Nanobody variants against a Gemella diphosphokinase

This site poses a problem of mixed chemistry: acidic and basic side chains lie among aromatic and aliphatic ones, spread over helices, strands and loops. A binder has to cover nonpolar surface while compensating any charged group it takes out of water. The target is 2-amino-4-hydroxy-6-hydroxymethyldihydropteridine diphosphokinase from Gemella, an enzyme of folate synthesis.

Target sequence: MIILALGTNIEPREQYLKDALAKIEDNNLKIILESSIYETPAWGGVADQNFLNMCIEIETELEAYELLDTVQKIELELGRVRKEHWGNRTIDIDIITFNDLAFNDERLIVPHKFIHDRNFVLAPLVEMYGSIEVAGKNIKESLEKITEPISIYKEKL

The binder is a nanobody (VHH) of 124 residues, starting from this sequence: EVQLLESGGGEVQPGGSLRLSCAASGFTFKYSTMSWYRQAPGKQREWVSIILSIGVTDYAESVKGRFTISRDNAKNTLYLQMSSLRAEDTAVYYCAREARSGNSGLWGPPKLYWGQGTLVTVKP

The predicted pose of the binder on its target:
């Protein structure tokens, strides 16, 4: 299971997600499952707009570090560098899991360090897979412990 | 320990050229996204250019066509070739490395590691 999390809080937020999905496919990353788009509140004091988030499962022949290079290229093409404020980014694409592999170095941490601490990752994953274990913990149980607000923005792009 | 050491700064006439270097150690350079930033006196530090590990580059509009970022992965060295220099290019130039530890983007601010800087002065 290779899972990417996508997020944006700079208008046009929905179009940035669509453009990111198109670029993912243009780079031969086959999208095999998509979540709904979720909305979460802006971070206090650092972001002015609510975030839109989704997760996707992809299929690829790339190794994990090659996948990382590819997603960073997509982020760059969609303007991450030009709008690099820590609270106002065009699009972020993060690797959540890469099959059953683990990476824990200065370049890549997979499974993603904060999976069980963020409802904007957990809610999409529970939608996609139900009550499964990811990184040694049950995602549905982890989601139930989070009280921060989250809602579905749009079920399908 | 991440270490970034800039060199190649100095005084130059308008229209002149300089090549900045950044020697890197303490991380796997060839896998890293590298950037140049600059800070003019009394101004905020601003982004100049970026190069991904795969060689994809981008530039601030103010330097596009005049500056060229490059990397030599065998020597763990980042470069900035500056040409057609102008008075407004006077600044301390910083080499930067972005760490992608899963704290980037949605999860919090990206971590940038900075060099000490090298001064470029374009004479009036």
């Amino acid at each position: 299971m290779i899972i990417l999390a996508l997020g944006t809080n700079i208008e046009p937020r929905e179009q940035y997600l669509k453009d990111a999905l198109a670029k993912i496919e243009d780079n031969n990353l086959k999208i095999i499952l998509e979540s709904s788009i979720y909305e979460t509140p802006a971070w206090g004091g650092v972001a002015d707009q609510n975030f839109l988030n989704m997760c996707i499962e992809i299929e690829t022949e790339l190794e994990a570090y090659e996948l990382l290079d590819t997603v960073q290229k997509i982020e760059l093409e969609l303007g991450r560098v030009r709008k690099e404020h820590w609270g106002n980014r065009t699009i972020d694409i993060d690797i959540i899991t890469f099959n059953d592999l683990a990476f824990n170095d200065e370049r890549l941490i997979v499974p993603h360090k904060f999976i069980h601490d963020r409802n904007f990752v957990l809610a999409p994953l529970v939608e996609m897979y139900g009550s499964i274990e990811v990184a040694g913990k049950n995602i549905k149980e982890s989601l139930e412990k989070i009280t921060e607000p989250i809602s579905i923005y749009k079920e399908k792009l | 320990e991440v270490q970034l050491l800039e060199s190649g700064g100095g005084e130059v006439q308008p229209g002149g050229s300089l090549r900045l270097s950044c020697a890197a150690s303490g991380f796997t350079f060839k896998y890293s996204t590298m950037s140049w930033y600059r800070q003019a006196p009394g101004k905020q530090r601003e982004w100049v250019s970026i190069i991904l590990s795969i060689g994809v580059t981008d530039y601030a509009e103010s330097v596009k066509g005049r500056f060229t970022i490059s990397r030599d992965n065998a020597k763990n060295t980042l470069y900035l070739q500056m040409s057609s220099l102008r008075a407004e290019d006077t600044a301390v130039y910083y080499c930067a490395r972005e760490a992608r530890s899963g704290n980037s983007g949605l999860w919090g601010p990206p971590k940038l590691y900075w060099g000490q800087g090298t001064l470029v002065t374009v004479k009036p």

Everything said here about binding, structures and outcomes alike, comes from computed predictions rather than measurement. Numbering is sequential along each chain and follows no antibody scheme. Each candidate is made from the incumbent, the best design so far, and compared with it. All mutations lie in the binder, in or around its loops CDR1, CDR2 and CDR3.

1. Q: In CDR1, Y31 rests against target R107. What does Y31->W do? A: Predicted stability is about the same, and the start remains the incumbent. W31 also lies against R107, suggesting that either flat ring suits the arginine. Elsewhere, binder W107 loses its hydrogen bond to target D94, at no evident net cost.

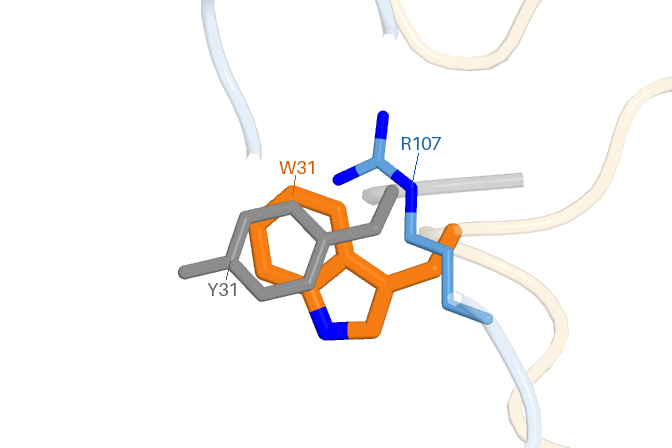
Y31->W beside target R107, with the old side chain gray, the new one orange and target residues blue. Each close-up shows one of several predicted models, with close polar atoms joined by dashes; a bond that most other predictions lack is treated as absent in the text.

2. Q: I50 in CDR2 sits against target L76 and V81, while G108 in CDR3 grazes target W43. How does I50->W + G108->W fare? A: The pair is predicted to destabilize the complex greatly. No reliable binding geometry emerges. Both mutations add considerable bulk, so crowding is plausible, but this candidate cannot show where.

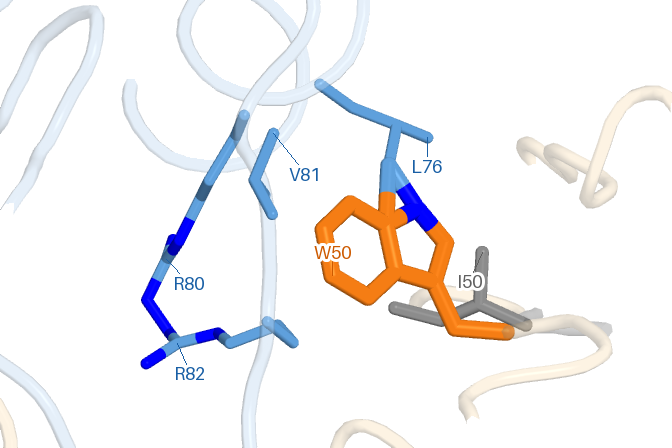
I50->W with target L76, R80, V81 and R82.

3. Q: W107 in CDR3 hydrogen-bonds to target D94 and H112 and also nestles among I96, F114, R118, F120 and V121. What follows from W107->F? A: The complex is predicted to be about as stable as before, and the incumbent stays. F107 keeps only the packing against target F120. A smaller aromatic ring may suffice, though the contacts do not explain why losing so much costs so little.

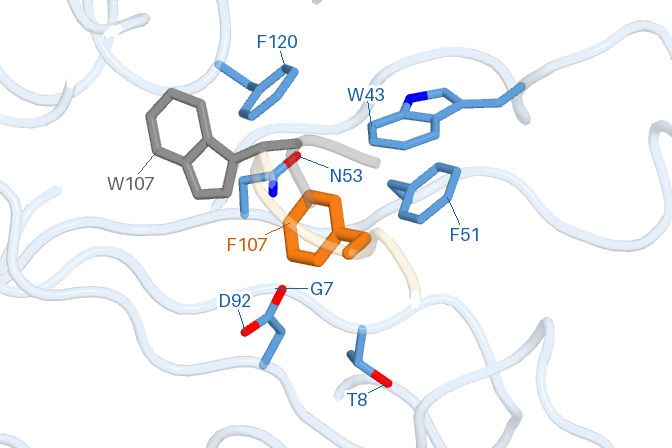
W107->F, with the old binder laid onto the new pose, near target W43, F51, N53, D92 and F120.

4. Q: Y31 leans on target R107, and S104 in CDR3 lightly brushes target D92 and D94. What comes of Y31->L + S104->T? A: Together they are predicted to destabilize the complex. The binder cannot be placed with confidence. Losing the aromatic face or adding a branched side chain to the loop could each be responsible.

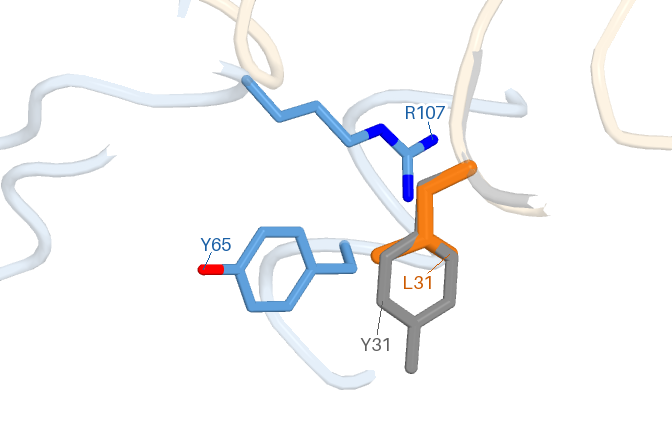
Y31->L, laid onto the earlier design's pose, with target Y65 and R107.

5. Q: F27 in CDR1 just reaches target E106, and N103 in CDR3 just reaches target F114. What about F27->K + N103->W? A: The prediction is a destabilized complex, with no dependable pose. The faint original contacts do not explain it. F27 may support the fold of its own loop, or tryptophan may be too large for position 103.

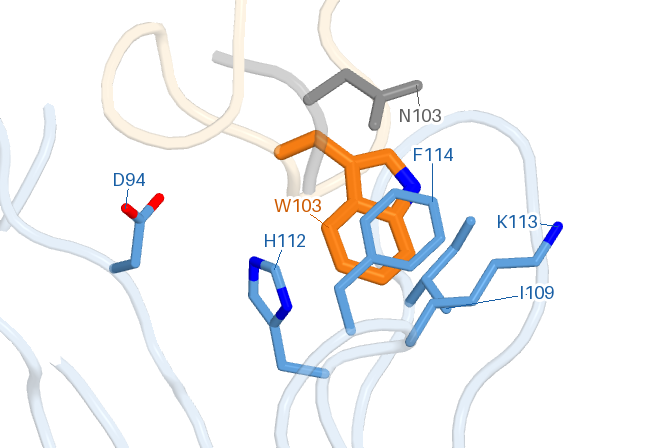
N103->W with target D94, I109, H112, K113 and F114.

6. Q: What does I50->W do alone, where isoleucine meets target L76 and V81? A: It is predicted to destabilize the complex severely, leaving no trustworthy pose. This mutation is thus sufficient for a loss like that of candidate 2, though G108->W is not thereby cleared. The aliphatic patch probably accommodates a compact side chain but lacks room for an indole.

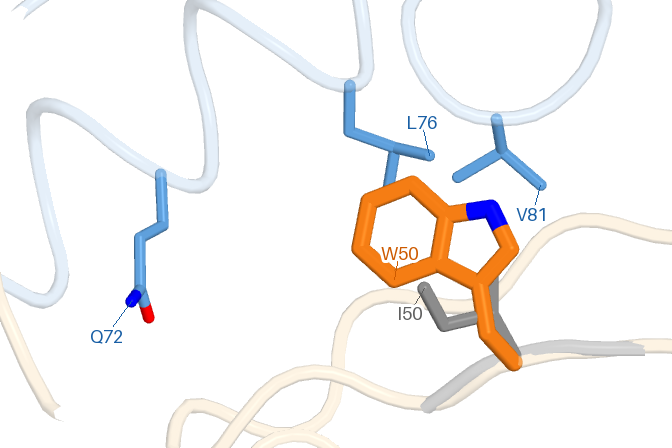
I50->W, laid onto the earlier design's pose, with target Q72, L76 and V81.

7. Q: L52 in CDR2 lies against Q72 and L76 on a target helix. How does L52->M compare? A: Methionine is predicted to destabilize the complex, and the binding geometry becomes uncertain. Both residues are hydrophobic, so shape may matter: branched leucine could fit the helix better than a longer, more flexible chain.

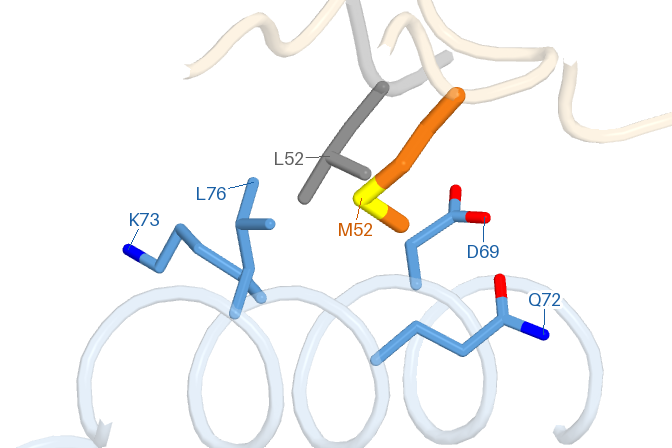
L52->M with target D69, Q72, K73 and L76.

8. Q: What happens when Y31->R replaces the ring that contacts target R107? A: This candidate is predicted to destabilize the complex and yields no convincing pose. Repulsion between the arginines is a reasonable guess, as is loss of the ring, which would also fit the results with tryptophan and leucine.

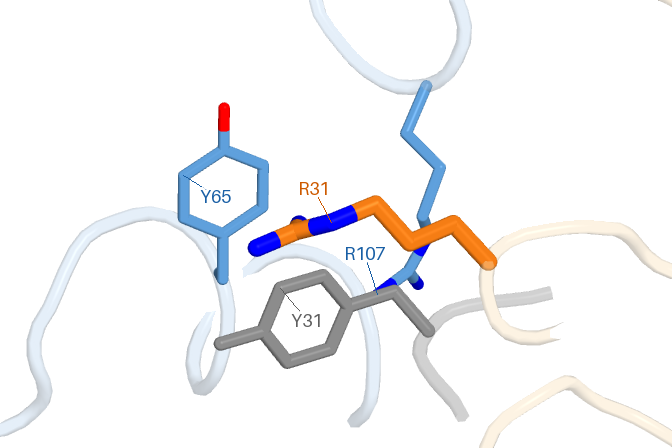
Y31->R with target Y65 and R107.

9. Q: With Y31 against target R107 and S104 skimming target D92 and D94, what does Y31->W + S104->G do? A: It is predicted to stabilize the complex and becomes the incumbent. W31 keeps the R107 contact, while G104 only grazes D94. Since Y31->W alone is neutral, the gain points to S104->G, by itself or in concert with W31. Glycine may let CDR3 bend in a way that serine resists.

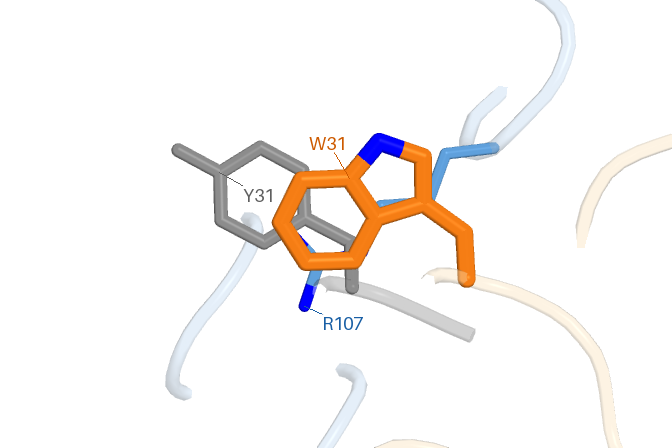
Y31->W with target R107.

10. Q: T57 in CDR2 has marginal contact with target L76, and P109 in CDR3 rests on target W43. What is the effect of T57->W + P109->Q? A: Destabilization of the complex is predicted. W57 still hardly reaches L76, and Q109 finds no lasting partner. Losing proline's rigidity and its fit against an aromatic ring is a plausible cause, although neither mutation is tested alone.

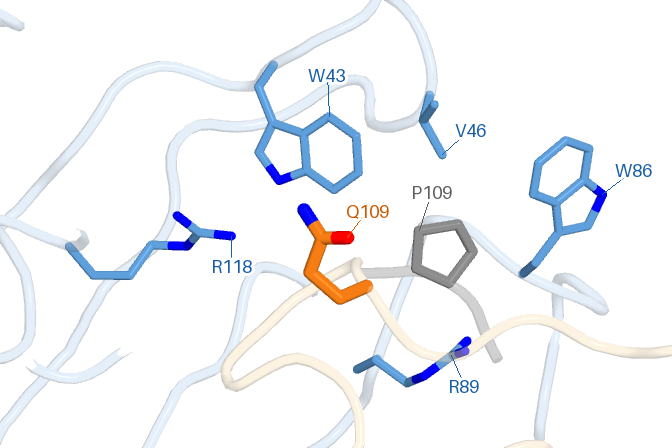
P109->Q with target W43, V46, W86, R89 and R118.

11. Q: In the incumbent's CDR3, N103 hydrogen-bonds to the backbone of target I95 and touches target L108, while L106 lies against target D94 and F120. How does N103->G + L106->F fare? A: These mutations are predicted to destabilize the complex. G103 merely brushes target K113 and F114, and F106 settles against target H112. Both positions give up their former partners, so either could contribute.

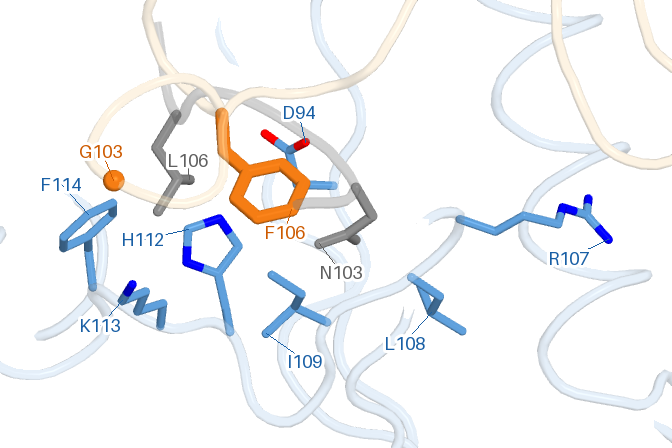
N103->G + L106->F with target D94, L108, H112, K113 and F114.

12. Q: T57 sits at the fringe of the interface, scarcely touching target L76. What does T57->A bring? A: Alanine is predicted to stabilize the complex and is carried forward. Its contact with L76 remains faint, but binder Y37 now rests against target W86. The benefit may be indirect, through a small adjustment in how the nanobody sits.

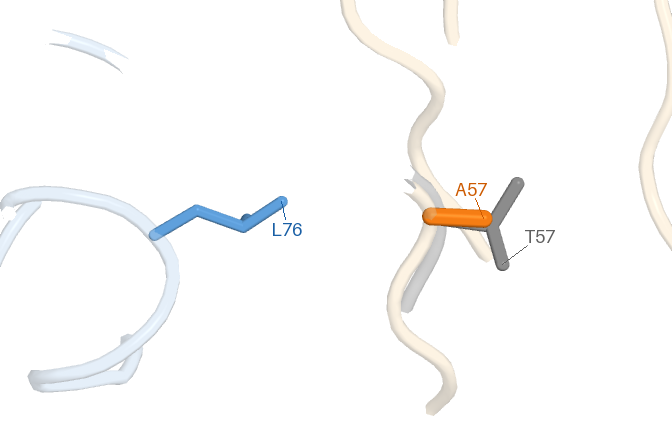
T57->A with target L76.

13. Q: R100 in CDR3 forms salt bridges with target E75 and D94 and a hydrogen bond to the I93 backbone, close to the like charge of target R89. Binder G105 skims target H112 and F114. What results from R100->G + G105->L? A: The combination is predicted to destabilize the complex. In a shifted pose, G100 only grazes target E106 and R107, while L105 meets target R89 and D92, bonding to the latter through its backbone. Binder Y37 and L112 leave target W86. The new contacts probably cannot repay the lost salt bridges, though the mutations are not separated.

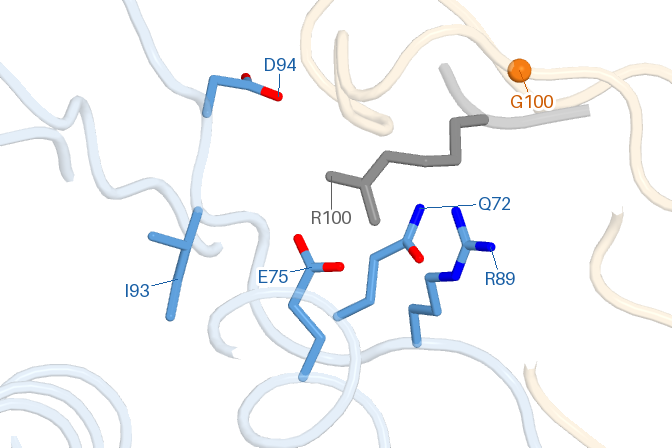
R100->G with target Q72, E75, R89, I93 and D94.

14. Q: L52 now covers target Q72, K73 and L76, and G105 lies just within reach of target H112 and F114. What about L52->Y + G105->E? A: A large destabilization of the complex is predicted, and no credible pose remains. Tyrosine may overfill the space against the helix, while glutamate may restrict the loop or be repelled by target D92 and D94.

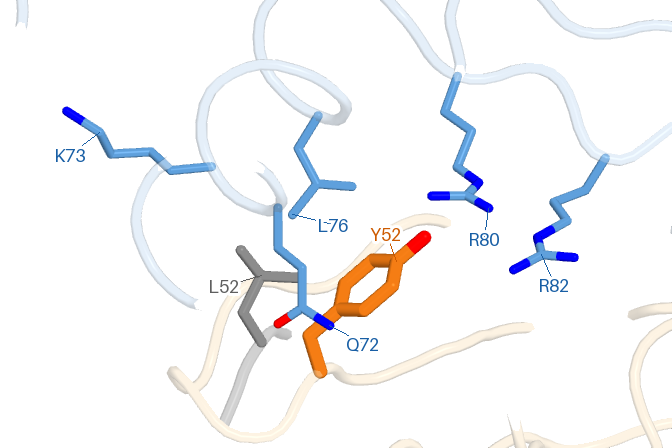
L52->Y with target Q72, K73, L76, R80 and R82.

15. Q: In CDR3, E98 makes a salt bridge with target R80, and the G102 backbone hydrogen-bonds to target H112. What does E98->P + G102->T do? A: It is predicted to destabilize the complex greatly. The binder moves, P98 has no consistent partner, and T102 lies against target D92. Besides removing polar contacts, both mutations restrict the backbone and may reshape the loop.

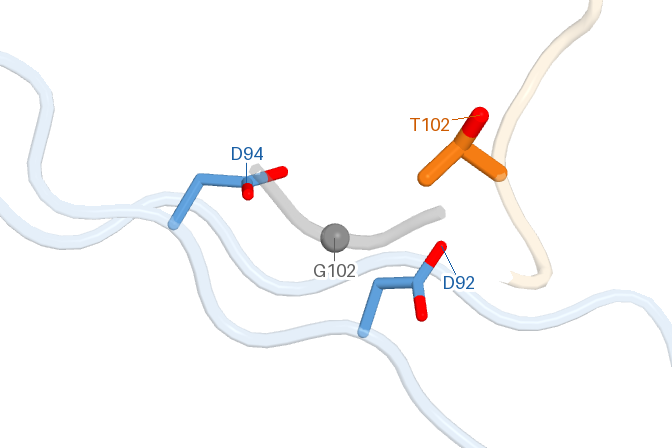
G102->T, with the old binder laid onto the new pose, beside target D92 and D94.

16. Q: K30 in CDR1 has no persistent target contact, and N103 now only brushes target D94, L108, I109 and H112. How does K30->S + N103->G compare? A: Predicted to stabilize the complex, it takes over as the incumbent. S30 has no partner either, and G103 just reaches target L68, Q72 and R107. The pose shifts, however, and hydrogen bonds appear from binder S101 to target H112, between the backbones of binder G102 and target I109, and from the binder G105 backbone to target D94. These seem to outweigh the losses, which include the salt bridge from binder R100 to target D94. Glycine may let the loop reseat, but neither mutation is isolated, and N103->G also appears in the unfavorable candidate 11.

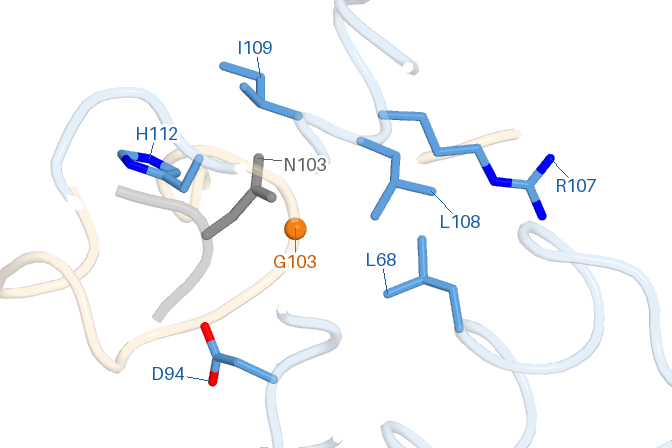
N103->G with target L68, D94, R107, L108, I109 and H112.

17. Q: W107 hydrogen-bonds to target D94 and is surrounded by target I96, H112, F114, I115, R118 and V121. What follows from W107->K? A: Lysine is predicted to destabilize the complex. K107 lies against target W43 and F51 in an altered pose, and CDR3 loses hydrogen bonds to target H112, I109 and D94. Since phenylalanine is tolerated in the starting design, this largely nonpolar pocket seems to prefer a ring to a flexible, charged chain.

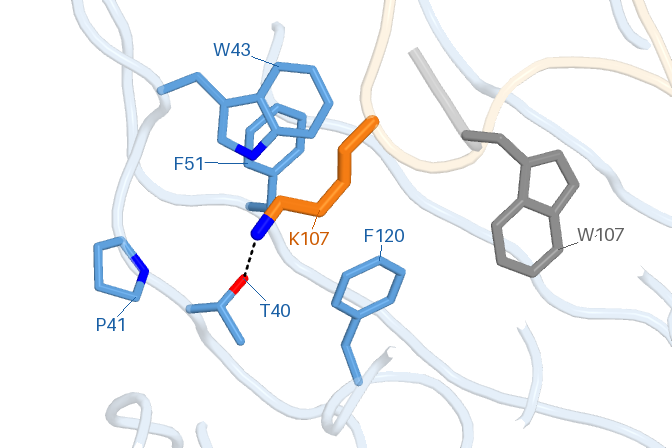
W107->K, with the old binder laid onto the new pose, near target T40, P41, W43, F51 and F120.

18. Q: S53 in CDR2 makes glancing contact with target D69. What does S53->Q bring? A: It is predicted to leave stability essentially unchanged, so the incumbent is kept. Q53 hydrogen-bonds to D69, and binder I54 gains contact with target K73. The bond may only repay the cost of displacing water and ordering a longer side chain.

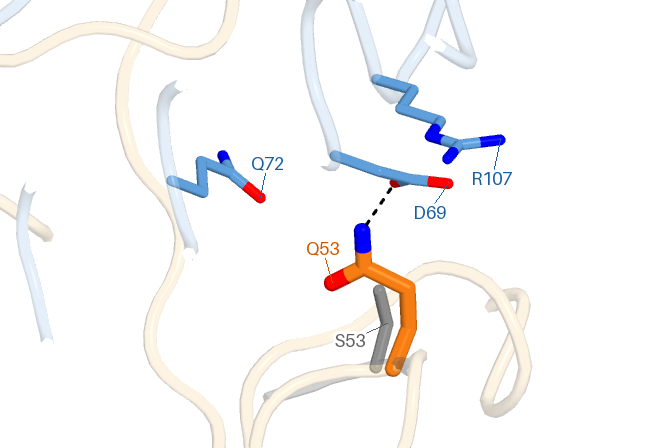
S53->Q with target D69, Q72 and R107.

The best design overall is candidate 16, which carries K30->S + Y31->W + T57->A + N103->G + S104->G. Together these are predicted to stabilize the complex greatly relative to the start, with moderate confidence in the modelled interface.

Final sequence: EVQLLESGGGEVQPGGSLRLSCAASGFTFSWSTMSWYRQAPGKQREWVSIILSIGVADYAESVKGRFTISRDNAKNTLYLQMSSLRAEDTAVYYCAREARSGGGGLWGPPKLYWGQGTLVTVKP

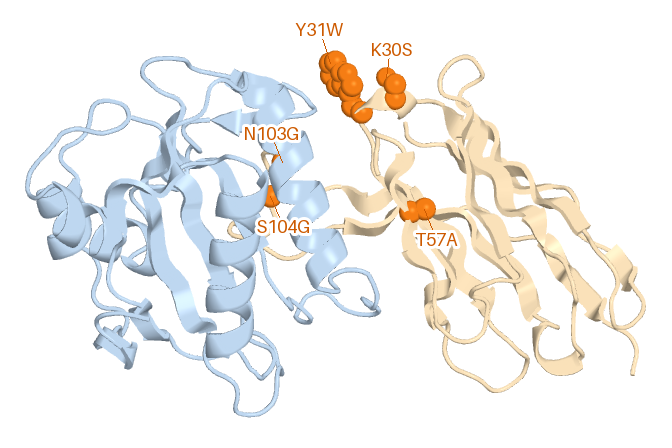
The whole final complex, with the target pale blue, the binder pale orange and side chains that differ from the start as orange spheres.

Against this target, the predictions favor a CDR3 that combines an aromatic anchor with polar contacts. In the final model, binder W107 fills the pocket around target I96, F114 and V121, binder L106 meets target D94 and F120, and binder P109 rests on target W86. Binder R100 pairs with target E75 and D92, and binder R97 with target E106. Glycines at binder positions 102 to 105 probably help the loop offer its backbone to target I109, R89 and D94.

Outside CDR3, the predictions favor an aromatic ring at binder position 31 against target R107, compact branched side chains at 50 and 52 near the helix bearing target L76, and a small residue at 57. They disfavor tryptophan at 50, methionine at 52 and positive charge at 31 or 107. Paired mutations also caution, less directly, against enlarging the CDR3 glycines or replacing binder E98, R100, L106 or P109.